Shaping a nanobody against a leaf beetle's cyclin-dependent kinase 2-interacting protein

The target was cyclin-dependent kinase 2-interacting protein from Chrysomelidae: MQNKTGTPSKFQPLQLPQSPVASSPNKNLTGSPRVVRDIAADLYNTIQSWNSFYINGAQIVKQIAILKADNMDVYSTELEEYTNALYTCVQGLKQCEEKLQLCKHQLCALQKVGRKLEPLFISLNINEIVDLVDIIVNSYVEEFKVKEIVLENIAHAKNKDEVMFFAACWTLQPNITDQINLKVEALLVETGHKKAS

The starting binder was this nanobody, numbered sequentially along the chain like the target: QVQLQESGGGSVQAGGSLKLSCAASGRLSSDTSLGWFRQAPGQDREFVATIFIAGPTLYADSVKGRFTISRDNAKNTGYLQMNSLKPEDTAVYYCAAAEGSVLRRPGDVDYWGQGTQVTVSS

All structures and effects on binding described here were computed, and none has been tested by experiment.

Under Asp31Phe, predicted affinity for the target went down sharply. Asp31, in the binder's CDR1, had made a backbone hydrogen bond to the target's Gln59, and the variant had no reliable placement on the target. Phenylalanine has the same backbone, so the trouble probably came from putting a bulky, nonpolar ring in place of a small, charged group.

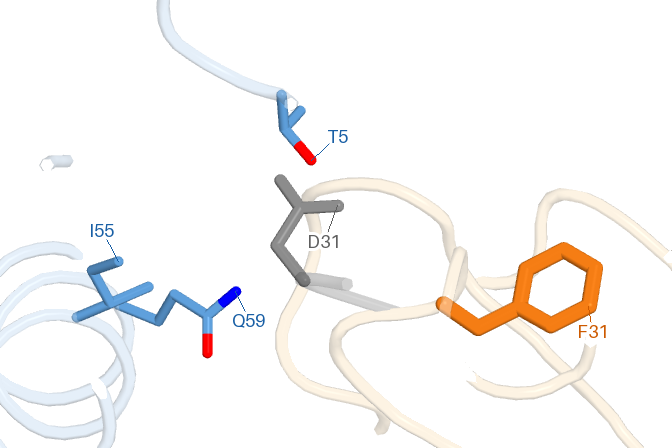
Asp31Phe laid onto the earlier pose near the target's Thr5, Ile55 and Gln59, with the old side chain gray, the new one orange and target residues blue. These views use one predicted model apiece and draw its polar contacts as dashes; the text counts only contacts that most of the models share.

With Ile53Leu, the binder was predicted to grip the target about the same. Both side chains at this CDR2 position only grazed the target's Asn56, although the binder's Val102 lost its contact with the target's Ile60. Swapping one isomer for another apparently offered little that was new, and the starting sequence remained the best design so far.

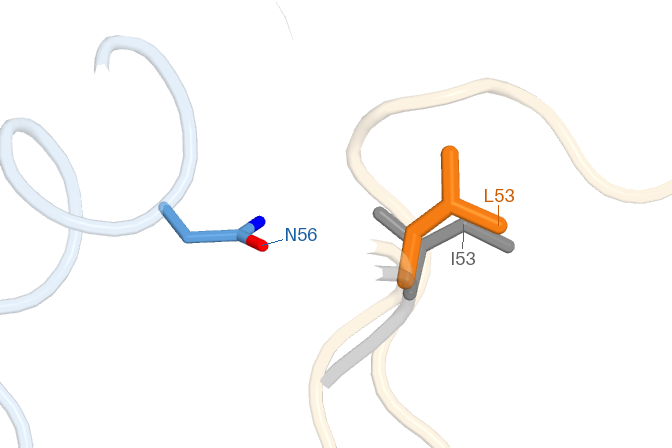
Ile53Leu beside the target's Asn56.

For modeled binding to the target, Leu58Lys was very harmful. Leu58, in CDR2, had rested against the target's Glu81, Tyr82 and Ala85, and the lysine variant found no dependable pose. A positive charge might seem a good partner for Glu81, but the result suggests that leucine's nonpolar fit against the tyrosine and alanine mattered more.

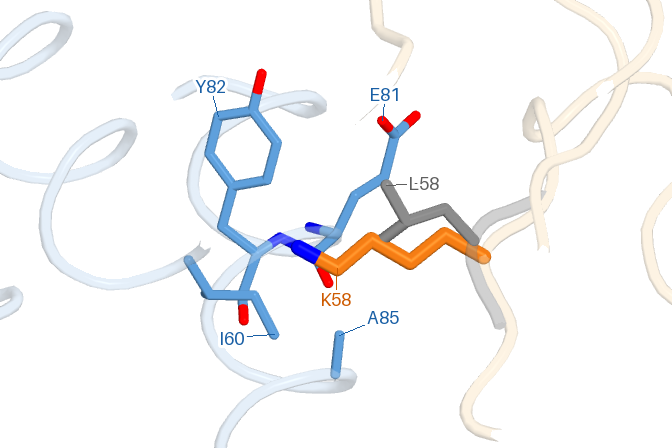
Leu58Lys laid onto the earlier pose, with the target's Ile60, Glu81, Tyr82 and Ala85.

Under Ala54Gly, computed affinity fell steeply. Ala54, in CDR2, had nestled against the target's Ser52 and Phe53 while its backbone hydrogen-bonded to Asn56. With glycine, the binder could not be placed with confidence. Removing the methyl group probably cost a snug contact and loosened the backbone that made the bond.

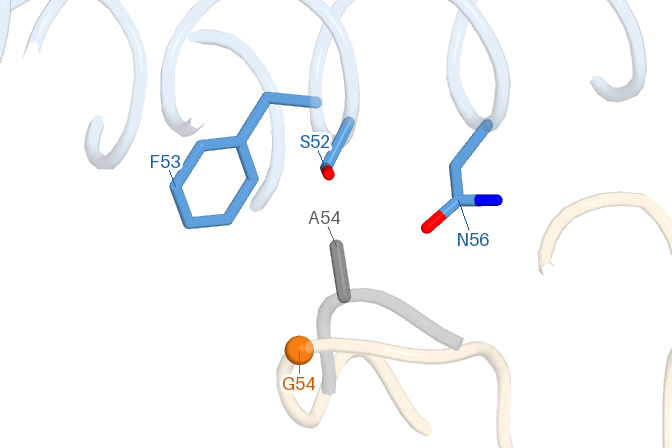
Ala54Gly laid onto the earlier pose, with the target's Ser52, Phe53 and Asn56.

With Phe52Val, the binder was expected to grip the target far worse. The ring of the binder's Phe52, in CDR2, had lain across Asn56, Gln59 and Ile60 on a target helix, and the variant had no convincing pose. Valine is also hydrophobic, but was probably too short to cover that surface.

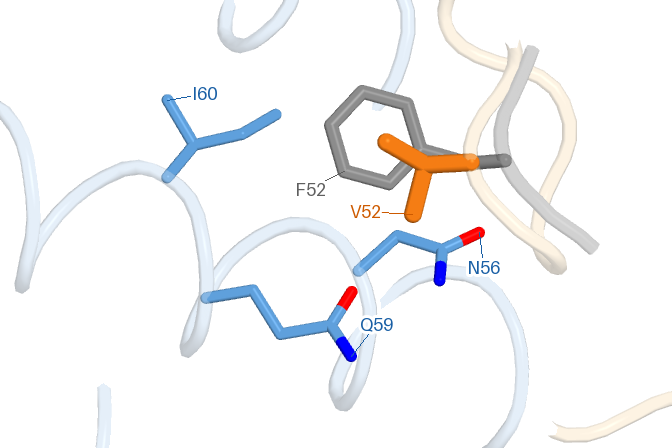
Phe52Val laid onto the earlier pose, with the target's Asn56, Gln59 and Ile60.

For predicted binding, Phe52Ile was also very harmful. The slightly longer side chain again left no trustworthy pose in which to follow the contacts with the target's Asn56, Gln59 and Ile60. Together, the two replacements suggest that this site needed the breadth of a flat ring, which a branched aliphatic group could not supply.

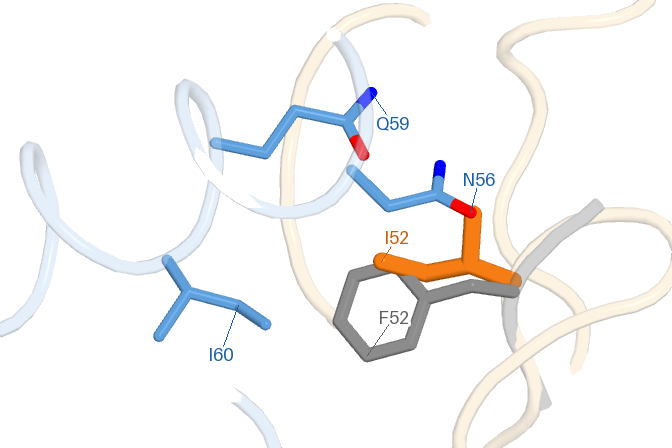
Phe52Ile laid onto the earlier pose, with the target's Asn56, Gln59 and Ile60.

Under Pro56Ala, modeled affinity dropped a long way. Pro56, in CDR2, had sat against the target's Phe53, Thr88 and Cys89, whereas the alanine variant's position was uncertain. Proline provides a nonpolar surface and restrains the backbone, and either role could have been missed.

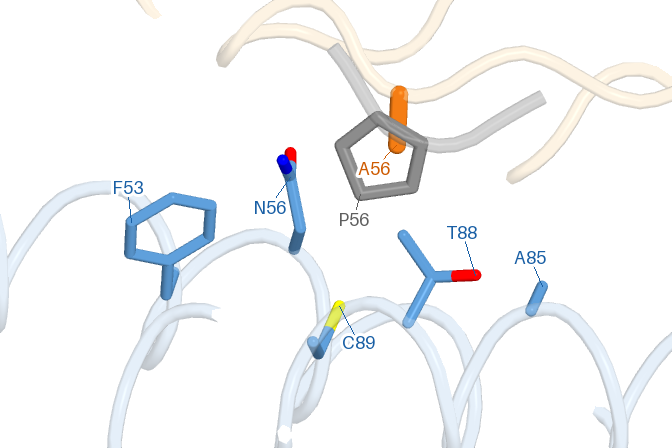
Pro56Ala with the target's Phe53, Asn56, Ala85, Thr88 and Cys89.

With Gly100Phe, the predicted grip on the target was much worse. Gly100, in CDR3, had only brushed the target's Gln59, and adding the ring left no credible pose. There may have been no room for it, or the loop may have needed a backbone shape that glycine adopts easily.

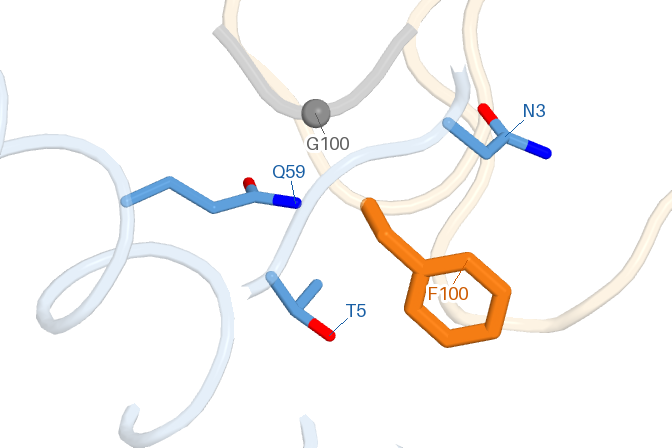
Gly100Phe with the target's Asn3, Thr5 and Gln59.

For computed binding, Val102Ser was strongly harmful. Val102, in CDR3, had pressed against the target's Gln59, Ile60 and Gln63, and the serine variant did not settle reliably. Although glutamines have polar tips, their carbon stems and the neighboring isoleucine probably suited valine better than a small hydroxyl side chain.

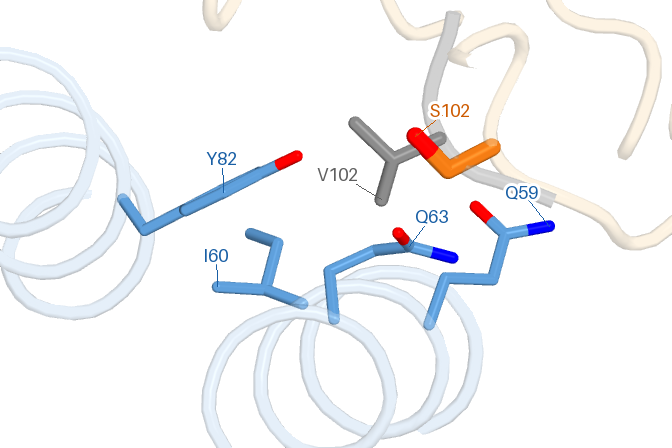
Val102Ser with the target's Gln59, Ile60, Gln63 and Tyr82.

Under Ala54Val, predicted affinity went down heavily. Alanine's fit against the target's Ser52 and Phe53, with its backbone bond to Asn56, gave way to an uncertain pose. Since glycine had also fared badly, this spot seemed to want a methyl group and to have little room for more.

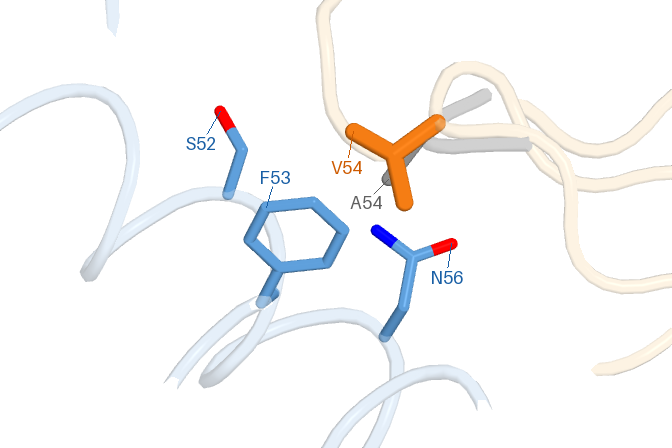
Ala54Val with the target's Ser52, Phe53 and Asn56.

With Ser29Thr, the modeled grip stayed about the same. Neither side chain at this CDR1 position kept a consistent contact with the target, so the extra methyl group presumably had little to act on. The replacement was not kept.

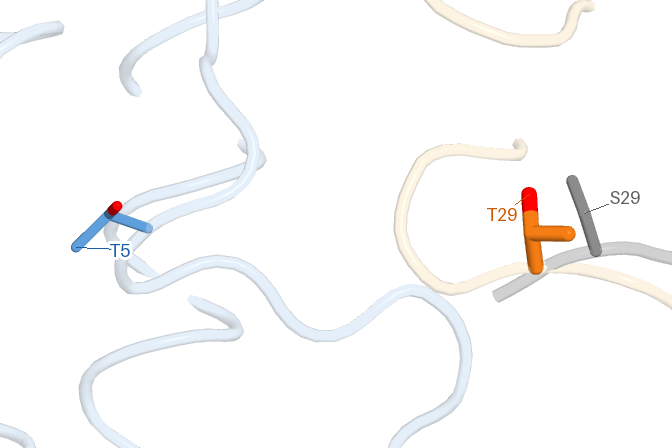
Ser29Thr with the target's Thr5.

For predicted binding, Gly100Arg was very harmful. Where glycine had lightly touched the target's Gln59, arginine left the binder without a dependable placement. A flexible, charged side chain had now done as poorly as an aromatic one, pointing to a need for glycine's small size or backbone freedom.

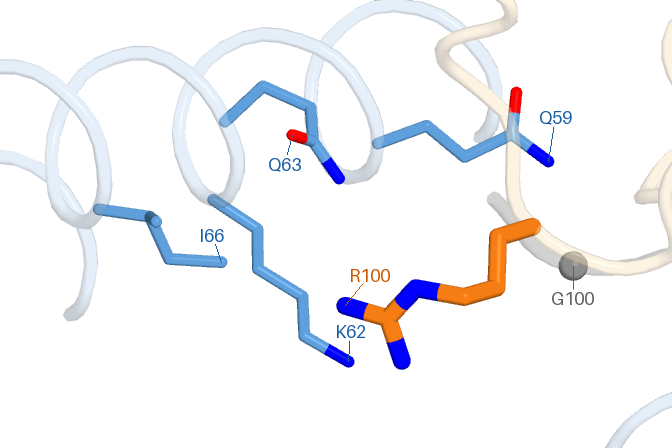
Gly100Arg laid onto the earlier pose, with the target's Gln59, Lys62, Gln63 and Ile66.

Under Val109Ala, computed affinity went up. This CDR3 position had no lasting contact with the target before or after. Elsewhere, the binder's Val102 and Arg104 actually stopped packing against the target's Ile60 and Tyr82, respectively. The contacts therefore did not explain the gain, though the smaller side chain may have changed how CDR3 sat. This variant became the best design so far, and Ala109 was carried forward.

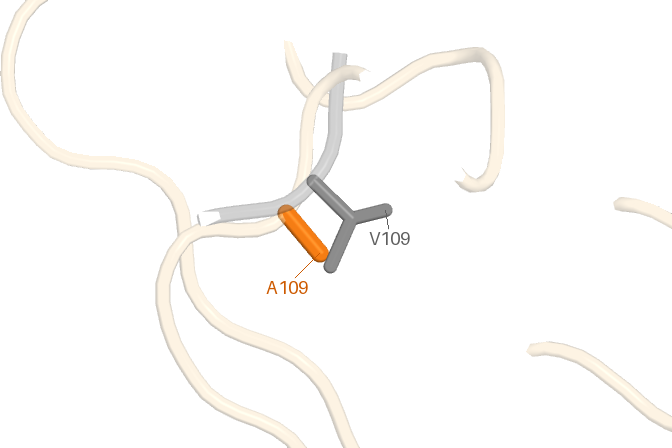
Val109Ala, with no target residue close enough to be drawn.

With Gly55Thr, the binder was predicted to grip far worse than the best design so far. Gly55 had just skimmed the target's Asn56, and the threonine variant had no secure pose. Lying between the binder's Ala54 and Pro56 in CDR2, glycine may have allowed a tight bend that a branched residue could not follow.

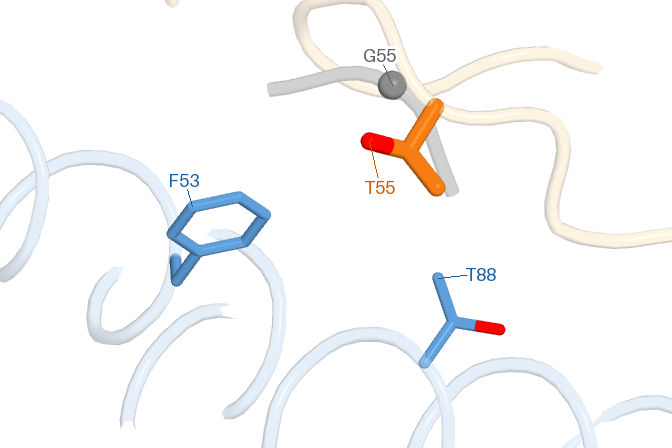
Gly55Thr laid onto the earlier pose, with the target's Phe53 and Thr88.

For modeled binding, Ile53Trp was beneficial. Isoleucine had hardly reached the target's Asn56, whereas tryptophan made a backbone hydrogen bond to it and lay against Pro13 in a target loop. The pose shifted, the binder's Ser30 gained its own backbone bond to Asn56, and the binder's Pro56 came against the target's Ala85. Aromatic rings pair well with proline, and tryptophan's size may explain why it helped where leucine had not. It joined Ala109 in the best design so far.

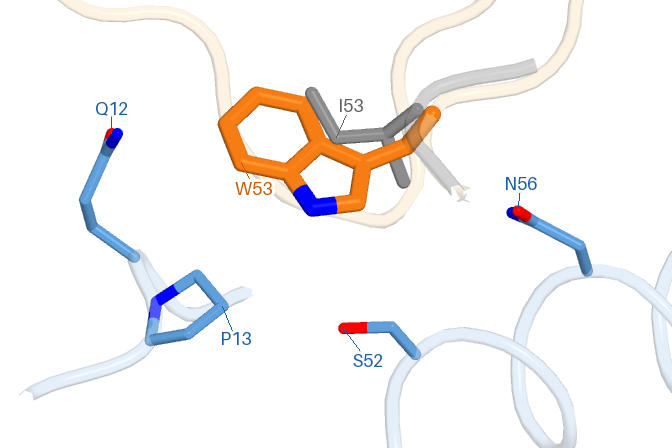
Ile53Trp with the target's Gln12, Pro13, Ser52 and Asn56.

Under Ser33Pro, predicted affinity rose. Ser33, in CDR1, had made no persistent contact, and proline only lightly met the target's Gln59. More changed around it: the binder's Ser30 gained contact with the target's Pro13, the binder's Phe52 settled against Gln59, and Ser101 in CDR3 formed a backbone hydrogen bond to that same glutamine. Proline may have stiffened CDR1 and helped position its neighbors. It was added to the best design so far.

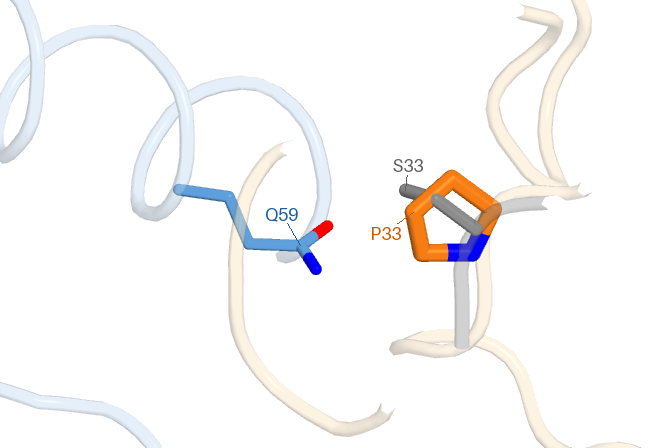
Ser33Pro beside the target's Gln59.

With Ser30Asp, the computed grip was about the same. Ser30, in CDR1, had hydrogen-bonded to the backbone of the target's Phe11 through both its backbone and its side chain, and had leaned on Phe11 and Pro13. Aspartate gave up those contacts, kept the backbone bond to the target's Asn56 and added a hydrogen bond to the target's Ser52. The binder's Trp53 also lost touch with Pro13. The new bond may have offset the losses along the loop, and serine was retained.

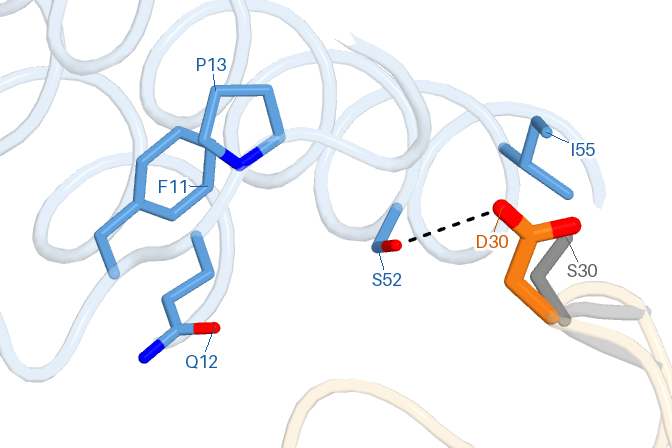
Ser30Asp with the target's Phe11, Gln12, Pro13, Ser52 and Ile55.

For predicted binding, Glu99Thr was inconsequential. Glu99, in CDR3, had formed a salt bridge with the target's Lys10, while threonine made no regular contact, and the binder's Ser30 lost its packing against Pro13. A salt bridge to a loop may be worth little when water competes for both charges. The replacement was not kept.

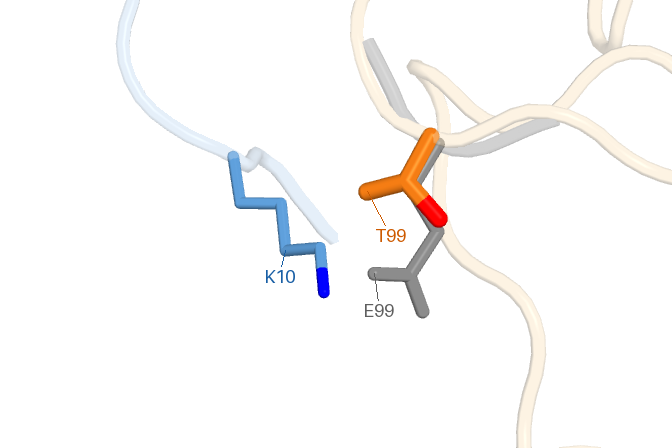
Glu99Thr with the target's Lys10.

The best design overall carried Ser33Pro + Ile53Trp + Val109Ala. It had a confidently modeled interface and was predicted to bind far better than the starting nanobody.

Its sequence was: QVQLQESGGGSVQAGGSLKLSCAASGRLSSDTPLGWFRQAPGQDREFVATIFWAGPTLYADSVKGRFTISRDNAKNTGYLQMNSLKPEDTAVYYCAAAEGSVLRRPGDADYWGQGTQVTVSS

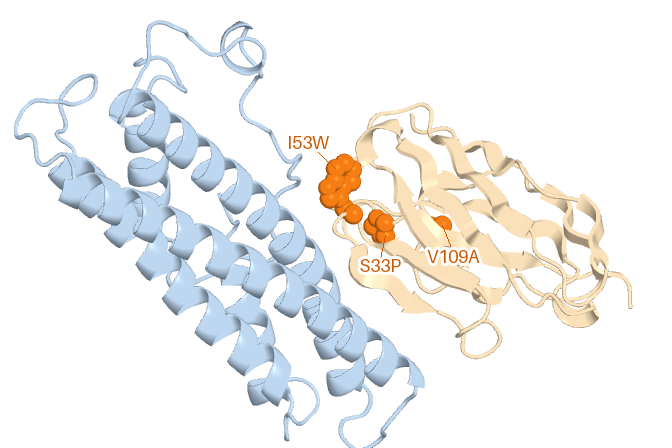
The final complex, with the target pale blue, the binder pale orange and the side chains that differ from the start shown as orange spheres.

Against this target, the predictions favored a closely fitted, mostly nonpolar surface on the helices. On the binder, that meant an aromatic ring at 52 over the target's Asn56, Gln59 and Ile60, and alanine at 54 against its Ser52 and Phe53. It also meant proline at 56 against Ala85, Thr88 and Cys89, leucine at 58 against Glu81 and Tyr82, and valine at 102, which ended up against Gln63 and Tyr82. Backbone hydrogen bonds to the target's Asn56 and Gln59 accompanied this packing. The binder's Arg104 and Arg105 paired with the target's Glu81 and Glu78, although their worth was never tested by replacement.

The predictions also favored a large aromatic at binder position 53, within reach of the target's Pro13, along with proline at 33 and alanine at 109, both of which probably acted indirectly. Positions 29, 30 and 99 tolerated the small polar replacements tried. The changes to avoid, by these predictions, were adding side chains at Gly55 or Gly100, putting a bulky ring at 31, resizing Ala54, trimming Phe52 or Pro56, and bringing charge or polarity to the nonpolar contacts at 58 and 102.